# Nanobody mutations at the surface of a DUF642 protein

The target was a DUF642 domain-containing protein from flowering plants (Mesangiospermae). Its binding site combined strands with neighbouring loops.

Target sequence: MLPNGDFELGPKPSDMKGTEVLNKMAIPNWELTGFVEYISSGHTQGDMLLVVPAGKFAVRLGNEASIKQRIKVVKGMYYSLTFSAARTCAQDERLNISVAPDSGVIPVQTVYSSSGWDLYSWAFQAESEIAEIVIHNPGEEEDPACGPLIDGIAMKALYPPRPTNSKYKYILCFVRFLNIICMT

Starting nanobody: QVQLQESGGGLVQAGGSLRLSCAASGTTSGIDLVGWYRQAPGKEREFVAAILSDGKIVYADSVKGRFTISRDNAKNTVYLQMNSLKPEDTAVYYCAVGRRVPGAIYKITYWGQGTQVTVSS

Modelled complex:
Amino acid sequence: MLPNGDFELGPKPSDMKGTEVLNKMAIPNWELTGFVEYISSGHTQGDMLLVVPAGKFAVRLGNEASIKQRIKVVKGMYYSLTFSAARTCAQDERLNISVAPDSGVIPVQTVYSSSGWDLYSWAFQAESEIAEIVIHNPGEEEDPACGPLIDGIAMKALYPPRPTNSKYKYILCFVRFLNIICMT
Amino acid sequence: QVQLQESGGGLVQAGGSLRLSCAASGTTSGIDLVGWYRQAPGKEREFVAAILSDGKIVYADSVKGRFTISRDNAKNTVYLQMNSLKPEDTAVYYCAVGRRVPGAIYKITYWGQGTQVTVSS
């Protein structure tokens, strides 16, 4: 229910300079702030090759760059927000996630894994009929080519299973850095 | 530490097929990617295809559907099956190996000597 979360709809060539996206509205359904790159899997520069986890494309956020989308939600419903992120350089790169007005900024540190990508999952309860999802790089890396990659952004409604008169308790669980975080 | 030996290049008519081989010898530990690049006269070297240590395969758009990369681990050999060849596929084809560096990036660490593929119209 999050349109173009996988970034498979990209900018027109006229909105690109190399991998740099020049127009804040050029990636359909997303509003961009700051330096944002749109990069294909198989992209090479010299002896470096980029591989993305899903589809053909991913987005890289430069220092203080962000992407945001407003989406219709059902007030009172629980939603999961999932995405993949990876760093591009040898140091830890960071992301801040916010879902306005339902949550403040939730910092997420990208973590090196064996595949180079980490899967994140968060949940929130909608406090209004509109959620504004913002993914922001708060980093100040010295190299402007450094900064986290994101791909595979998805949002799903979370429905409790129908009760059967058992004493089964629902635990709302989230996956972060391949760890499960449960809410009771 | 690793030596890469390409073979299977040659002259072929448009629409034809070739199979390139890349045999690896020496120390092969720490290899996270094996793949193929190519360089046409007067052009920059470009990515063609790769297979990752976890089995994921990536193709350049220009070859997807026509080329197939595969691996024989028992022989330490990687193959590039090239079908429906076009004159624009004419290039020197290089076998390459790489290591994963932090993040989603692979750095190419060793190159083969290259094998010429010529596609006549």

The site centred on target residues Asp47 to Val51, including the hydrophobic Met48, Leu49 and Leu50, and extended to loops around Thr88 and Trp117. The nanobody's CDR3 loop paired with the central stretch through backbone hydrogen bonds, flanked by CDR2 and framework contacts.

All structures and binding outcomes here were computationally predicted, not measured. Each mutant was compared with its parent, the best design up to that point. Mutated positions are always the nanobody's, and numbering is sequential along each chain.

## 1. p.Val58Thr and p.Ile105Arg

Val58 in CDR2 contacted target Ser41 and Val51, while Ile105 in CDR3 lay against target Met48 and Thr88. The mutant was predicted to bind better and became the parent. Thr58 kept the Val51 contact and hydrogen-bonded to Ser41, and Arg105 bonded to the Thr88 backbone. Either new polar interaction could have helped.

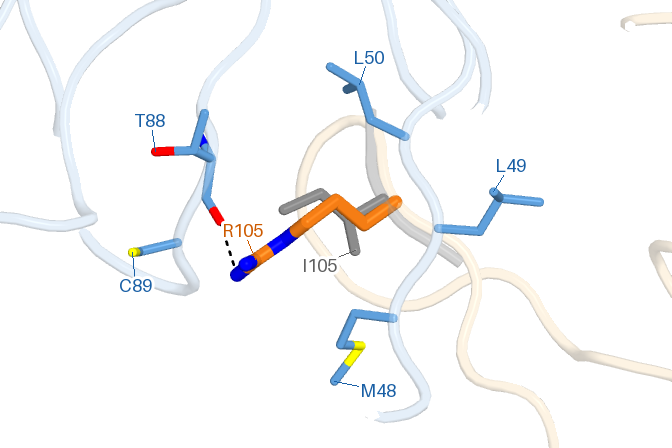
p.Ile105Arg, with the old side chain gray, the new one orange and target residues, including Met48 and Thr88, blue. Only one of the repeated predictions is pictured each time, with dashes for its possible hydrogen bonds; some don't hold up in repeat predictions, and the text doesn't count them.

## 2. p.Leu33Asp and p.Pro102Ala

Leu33 in CDR1 rested on target Leu49, and Pro102 in CDR3 grazed target Arg87 and Ala90. Predicted binding was far worse, and the nanobody could not be placed reliably. A charge beside a hydrophobic residue, a loosened CDR3, or both may have been responsible.

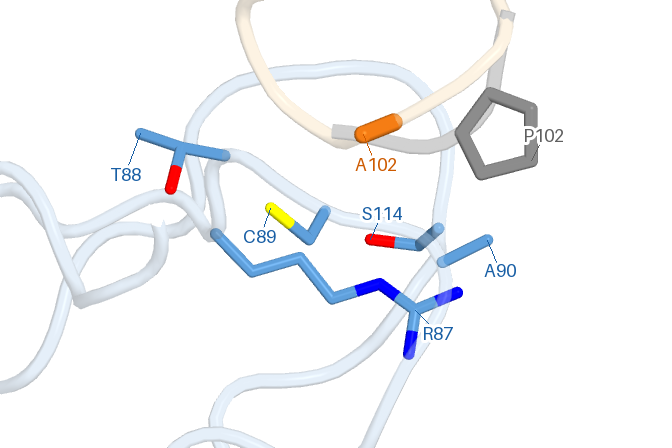
p.Pro102Ala near target Arg87, Thr88, Cys89 and Ala90.

## 3. p.Ala104Val and p.Lys107Ala

In CDR3, Ala104 touched target Trp117 and shared a backbone hydrogen bond with target Arg87. Lys107 contacted target Met48 and formed a salt bridge with Asp47. This mutant was predicted to bind worse. Val104 reached target Leu50, Ala86 and the Val51 backbone, while Ala107 kept only Met48. The lost salt bridge or the bulkier valine might explain the decline.

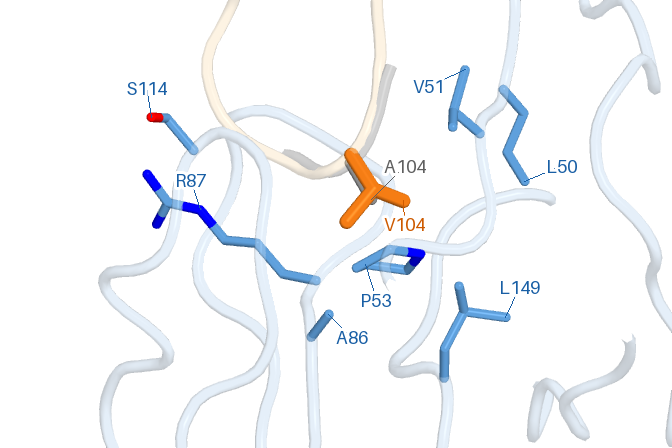
p.Ala104Val among target Leu50, Val51, Ala86 and Arg87.

## 4. p.Lys56Leu

The nanobody's Lys56, in CDR2, made only faint contact with target Pro53. With leucine there, it was predicted to bind about as well, and the parent was retained. Leu56 met target Val51, a hydrophobic contact that apparently added little.

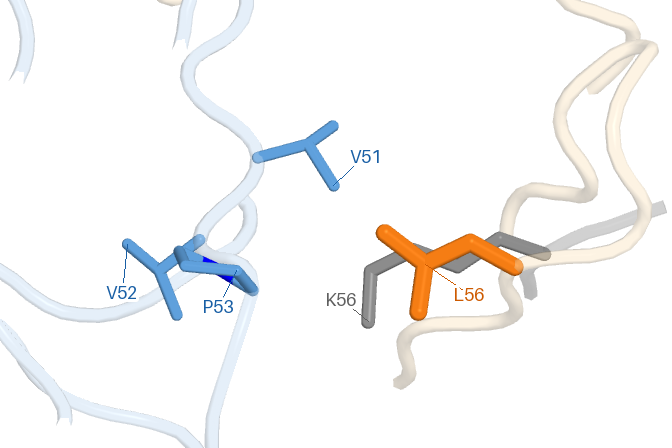
p.Lys56Leu beside target Val51, Val52 and Pro53.

## 5. p.Ile108Val

Ile108 in CDR3 lay against target Asp47, and their backbones were hydrogen-bonded. The valine mutant was predicted to bind worse. The backbone bond survived but the packing did not, suggesting that the longer side chain mattered more than the hydrogen bonds gained elsewhere.

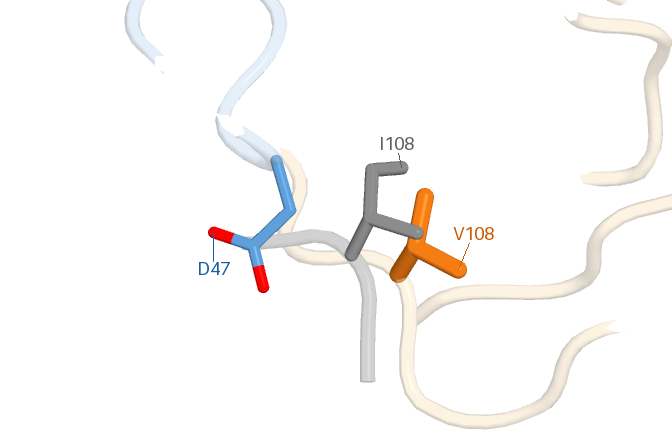
p.Ile108Val next to target Asp47.

## 6. p.Tyr106Phe

Tyr106 in CDR3 paired with the backbone of target Leu49 and leaned on Val51. Removing its hydroxyl gave a mutant predicted to bind better, which became the parent. Phe106 kept both contacts, while nanobody Tyr37 and Lys56 gained hydrogen bonds to target Thr44 and the Pro53 backbone, respectively. The less polar ring may have suited this hydrophobic surface.

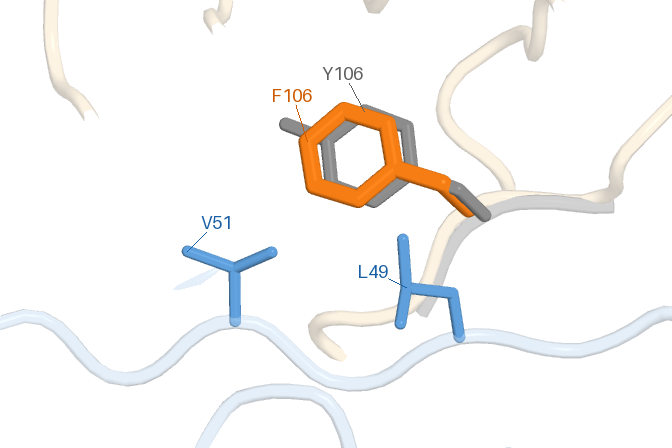
p.Tyr106Phe beside target Leu49 and Val51.

## 7. p.Ala104Phe

In this parent, Ala104 contacted target Trp117. The mutant was predicted to bind worse. Phe104 reached target Ile39, Leu50, Arg60 and Leu149, but nanobody Tyr37 and Thr58 lost their hydrogen bonds to the target. Accommodating the ring probably displaced other parts of the interface.

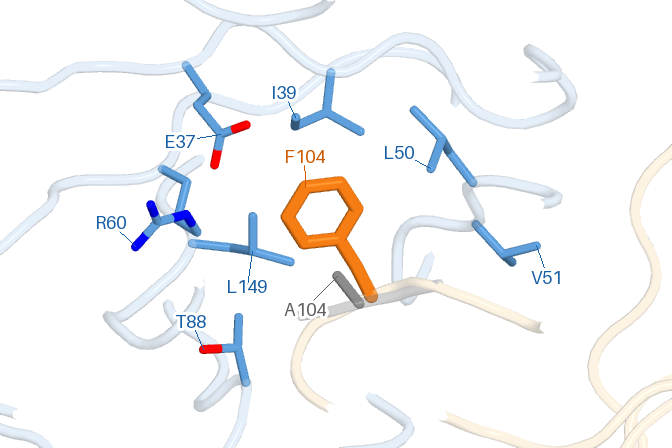
p.Ala104Phe near target Ile39, Leu50, Arg60 and Leu149, with the parent overlaid on the new pose.

## 8. p.Pro102Ala

Pro102 only brushed target Arg87. Alanine here made predicted binding worse. It touched target Arg87, Thr88 and Cys89, and neighbouring residues gained backbone bonds, although nanobody Tyr37 lost its bond to target Thr44. Proline's value may have lain in restraining the loop.

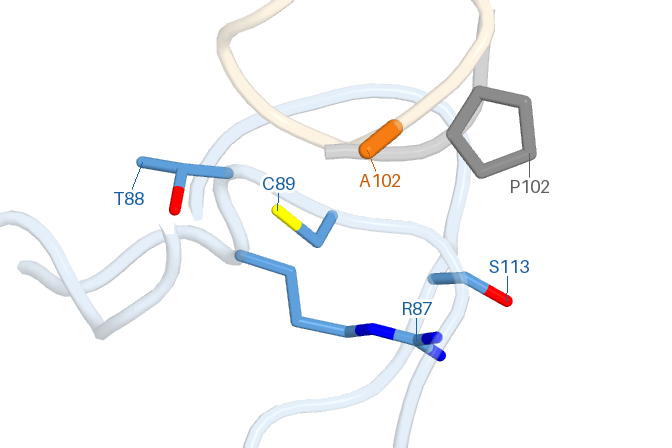
p.Pro102Ala alongside target Arg87, Thr88 and Cys89.

## 9. p.Lys56Phe and p.Ala104Tyr

Nanobody Lys56 hydrogen-bonded to the backbone of target Pro53, and Ala104 sat against target Trp117. The double mutant was predicted to bind far worse. Phe56 contacted target Val51 and Pro53, and Tyr104 met Val51, Ser115 and Gly116. Nanobody Leu52 left Val51, and Arg105 lost its bond to target Thr88. One or both rings may have crowded out existing interactions.

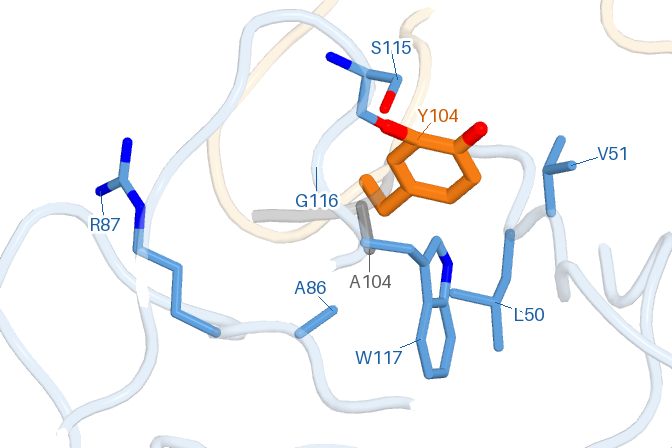
p.Ala104Tyr among target Val51, Ser115, Gly116 and Trp117.

## 10. p.Gly103Ala and p.Arg105Thr

Gly103 in CDR3 skimmed target Arg87, while Arg105 lay along target Met48 to Leu50 and bonded to the Thr88 backbone. Together, the mutations gave worse predicted binding. Ala103 touched Thr88, but Thr105 retained only Leu49 and Leu50. Threonine probably lacked arginine's reach, though losing glycine's flexibility could also have contributed.

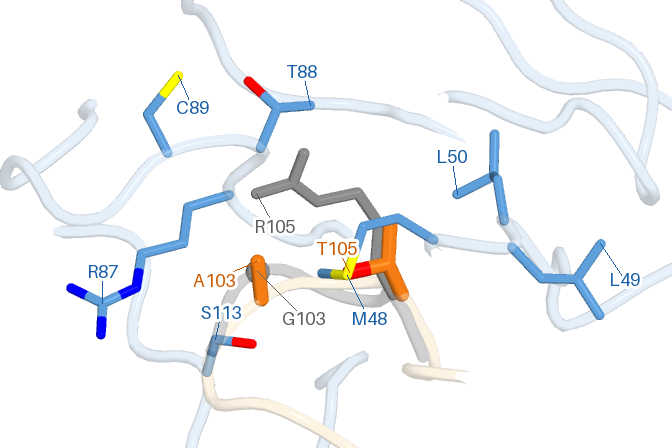
p.Gly103Ala and p.Arg105Thr near target Met48 to Leu50, Arg87 and Thr88.

## 11. p.Ile108Lys

Here Ile108 contacted target Leu49 and paired with the Asp47 backbone. With lysine, the nanobody was predicted to bind far worse. No dependable arrangement of the complex emerged. Taken with the valine result, this suggested a need for hydrophobic bulk, despite the acidic neighbour.

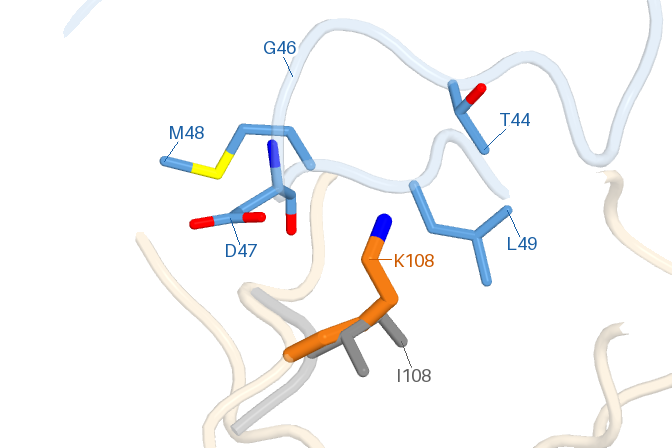
p.Ile108Lys near target Thr44, Asp47 and Leu49.

## 12. p.Leu33Tyr and p.Leu52Glu

Leu33 touched target Leu49, and Leu52 in CDR2 touched target Val51. The mutant was predicted to bind worse. Tyr33 spanned both target residues and Glu52 stayed on Val51, but framework Phe47 lost Leu49. A carboxylate against valine was a plausible cost, as was crowding by tyrosine.

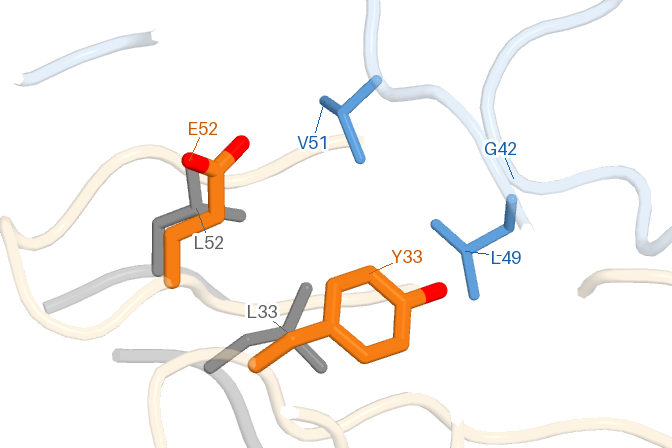
p.Leu33Tyr and p.Leu52Glu with target Gly42, Leu49 and Val51.

## 13. p.Ala50Val

Ala50 in CDR2 had no consistent contact with the target. Valine gave better predicted binding and was carried forward. It reached target Leu49, probably filling a hydrophobic gap, even though nanobody Leu33 lost that contact and nanobody Lys56 and Thr58 lost hydrogen bonds.

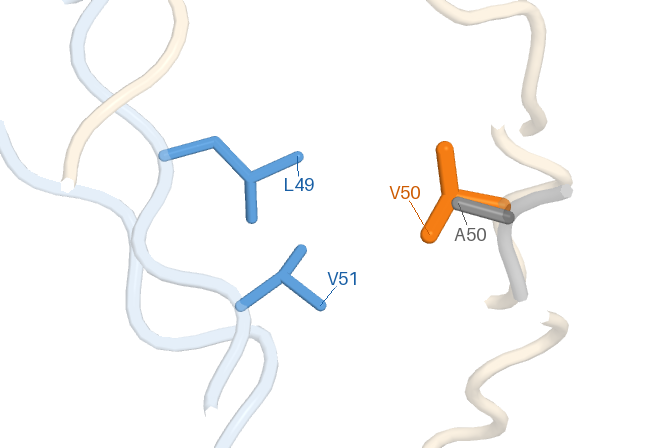
p.Ala50Val beside target Leu49 and Val51.

## 14. p.Lys56Leu and p.Ala104Phe

Nanobody Lys56 now rested on target Val51, while Ala104 touched target Trp117 and bonded to the Arg87 backbone. This combination was predicted to bind far worse. Leu56 met target Pro53, and Phe104 exchanged alanine's partners for others, including Val51, Ala86 and Leu149. Nanobody Tyr37 lost target Thr44. The earlier single mutants pointed to phenylalanine as the likelier cause.

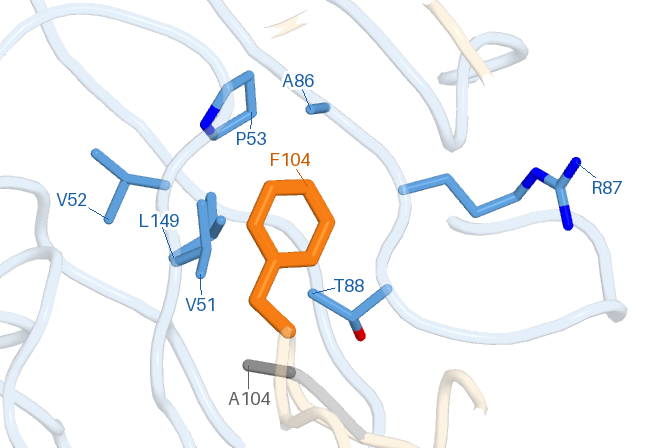
p.Ala104Phe near target Val51, Ala86 and Leu149, with the parent superimposed on the new pose.

## 15. p.Asp54Asn and p.Thr58Val

In CDR2, Asp54 had no regular target partner, and Thr58 contacted target Ser41. Predicted binding became far worse. Asn54 likewise lacked a partner, Val58 shifted to target Val51, and nanobody Tyr37 lost target Thr44. The missing hydroxyl or charge may have mattered, but the contacts did not explain so large a decline.

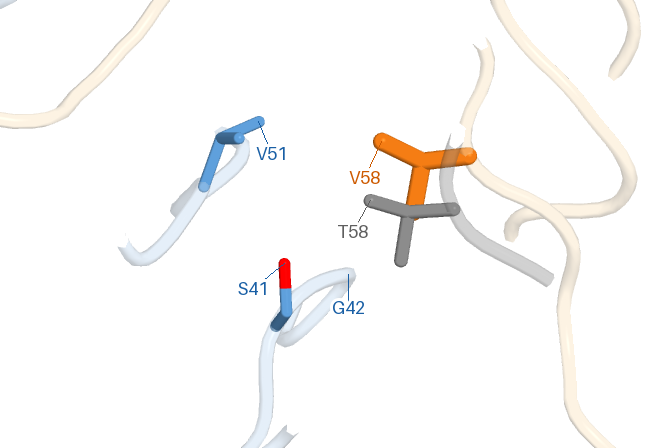
p.Thr58Val near target Ser41, Gly42 and Val51.

## 16. p.Ala104Phe

Ala104, which contacted target Trp117 and the Arg87 backbone, was mutated alone in the Val50 parent. The result was predicted to bind far worse. Phe104 met target Leu50, Ala86, Thr88 and Leu149, but both original contacts vanished, as did that between nanobody Tyr37 and target Thr44. The ring thus sufficed for a large predicted loss without p.Lys56Leu, probably through crowding.

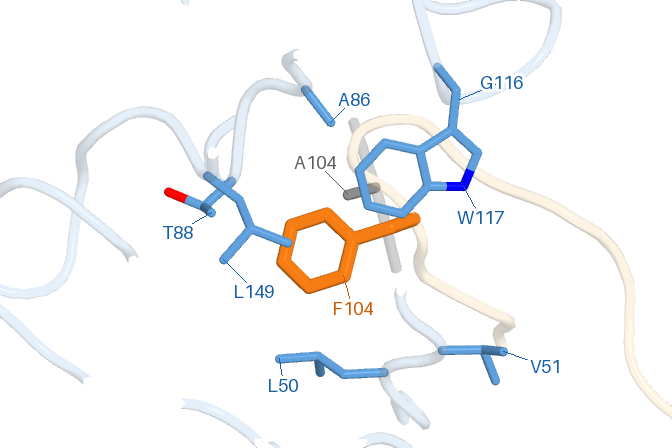
p.Ala104Phe among target Leu50, Ala86, Thr88 and Leu149.

## Final design and target preferences

The best design carried p.Ala50Val, p.Val58Thr, p.Ile105Arg and p.Tyr106Phe. It was predicted to bind far better than the starting nanobody, with a confidently modelled interface.

Final sequence: QVQLQESGGGLVQAGGSLRLSCAASGTTSGIDLVGWYRQAPGKEREFVAVILSDGKITYADSVKGRFTISRDNAKNTVYLQMNSLKPEDTAVYYCAVGRRVPGARFKITYWGQGTQVTVSS

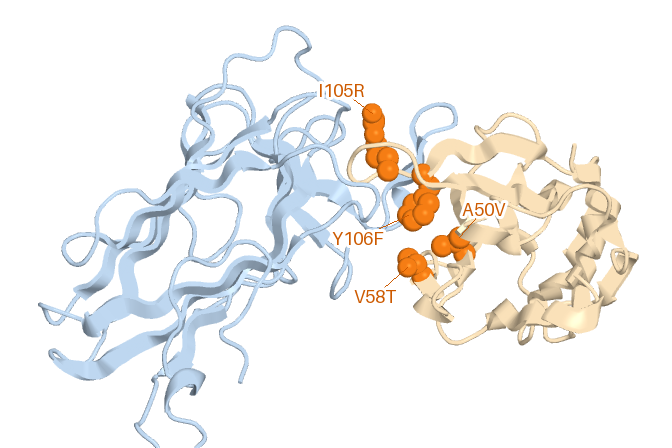
The final complex, with the target pale blue, the nanobody pale orange and the mutated side chains as orange spheres.

The predictions favoured backbone pairing of nanobody Ala104, Phe106 and Ile108 with target Arg87, Leu49 and Asp47, respectively. They also favoured hydrophobic cover for target Leu49 and Val51, supplied by nanobody Phe47, Val50, Leu52 and Phe106. Around this core, nanobody Tyr37 bonded to target Thr44, and nanobody Asp61 formed a salt bridge with target Lys56. A long Arg105 reaching target Thr88 and a small polar Thr58 beside target Ser41 were favoured together, though neither was tested alone.

The preferred CDR3 kept a rigid proline at 102, a small alanine at 104 and a hydrophobic isoleucine at 108. The predictions argued against aromatic residues at 104, shortening or charging position 108 and, less certainly, acidic residues facing target Leu49 and Val51. Added bulk was favoured at position 50, where a modest increase reached the target's hydrophobic strand.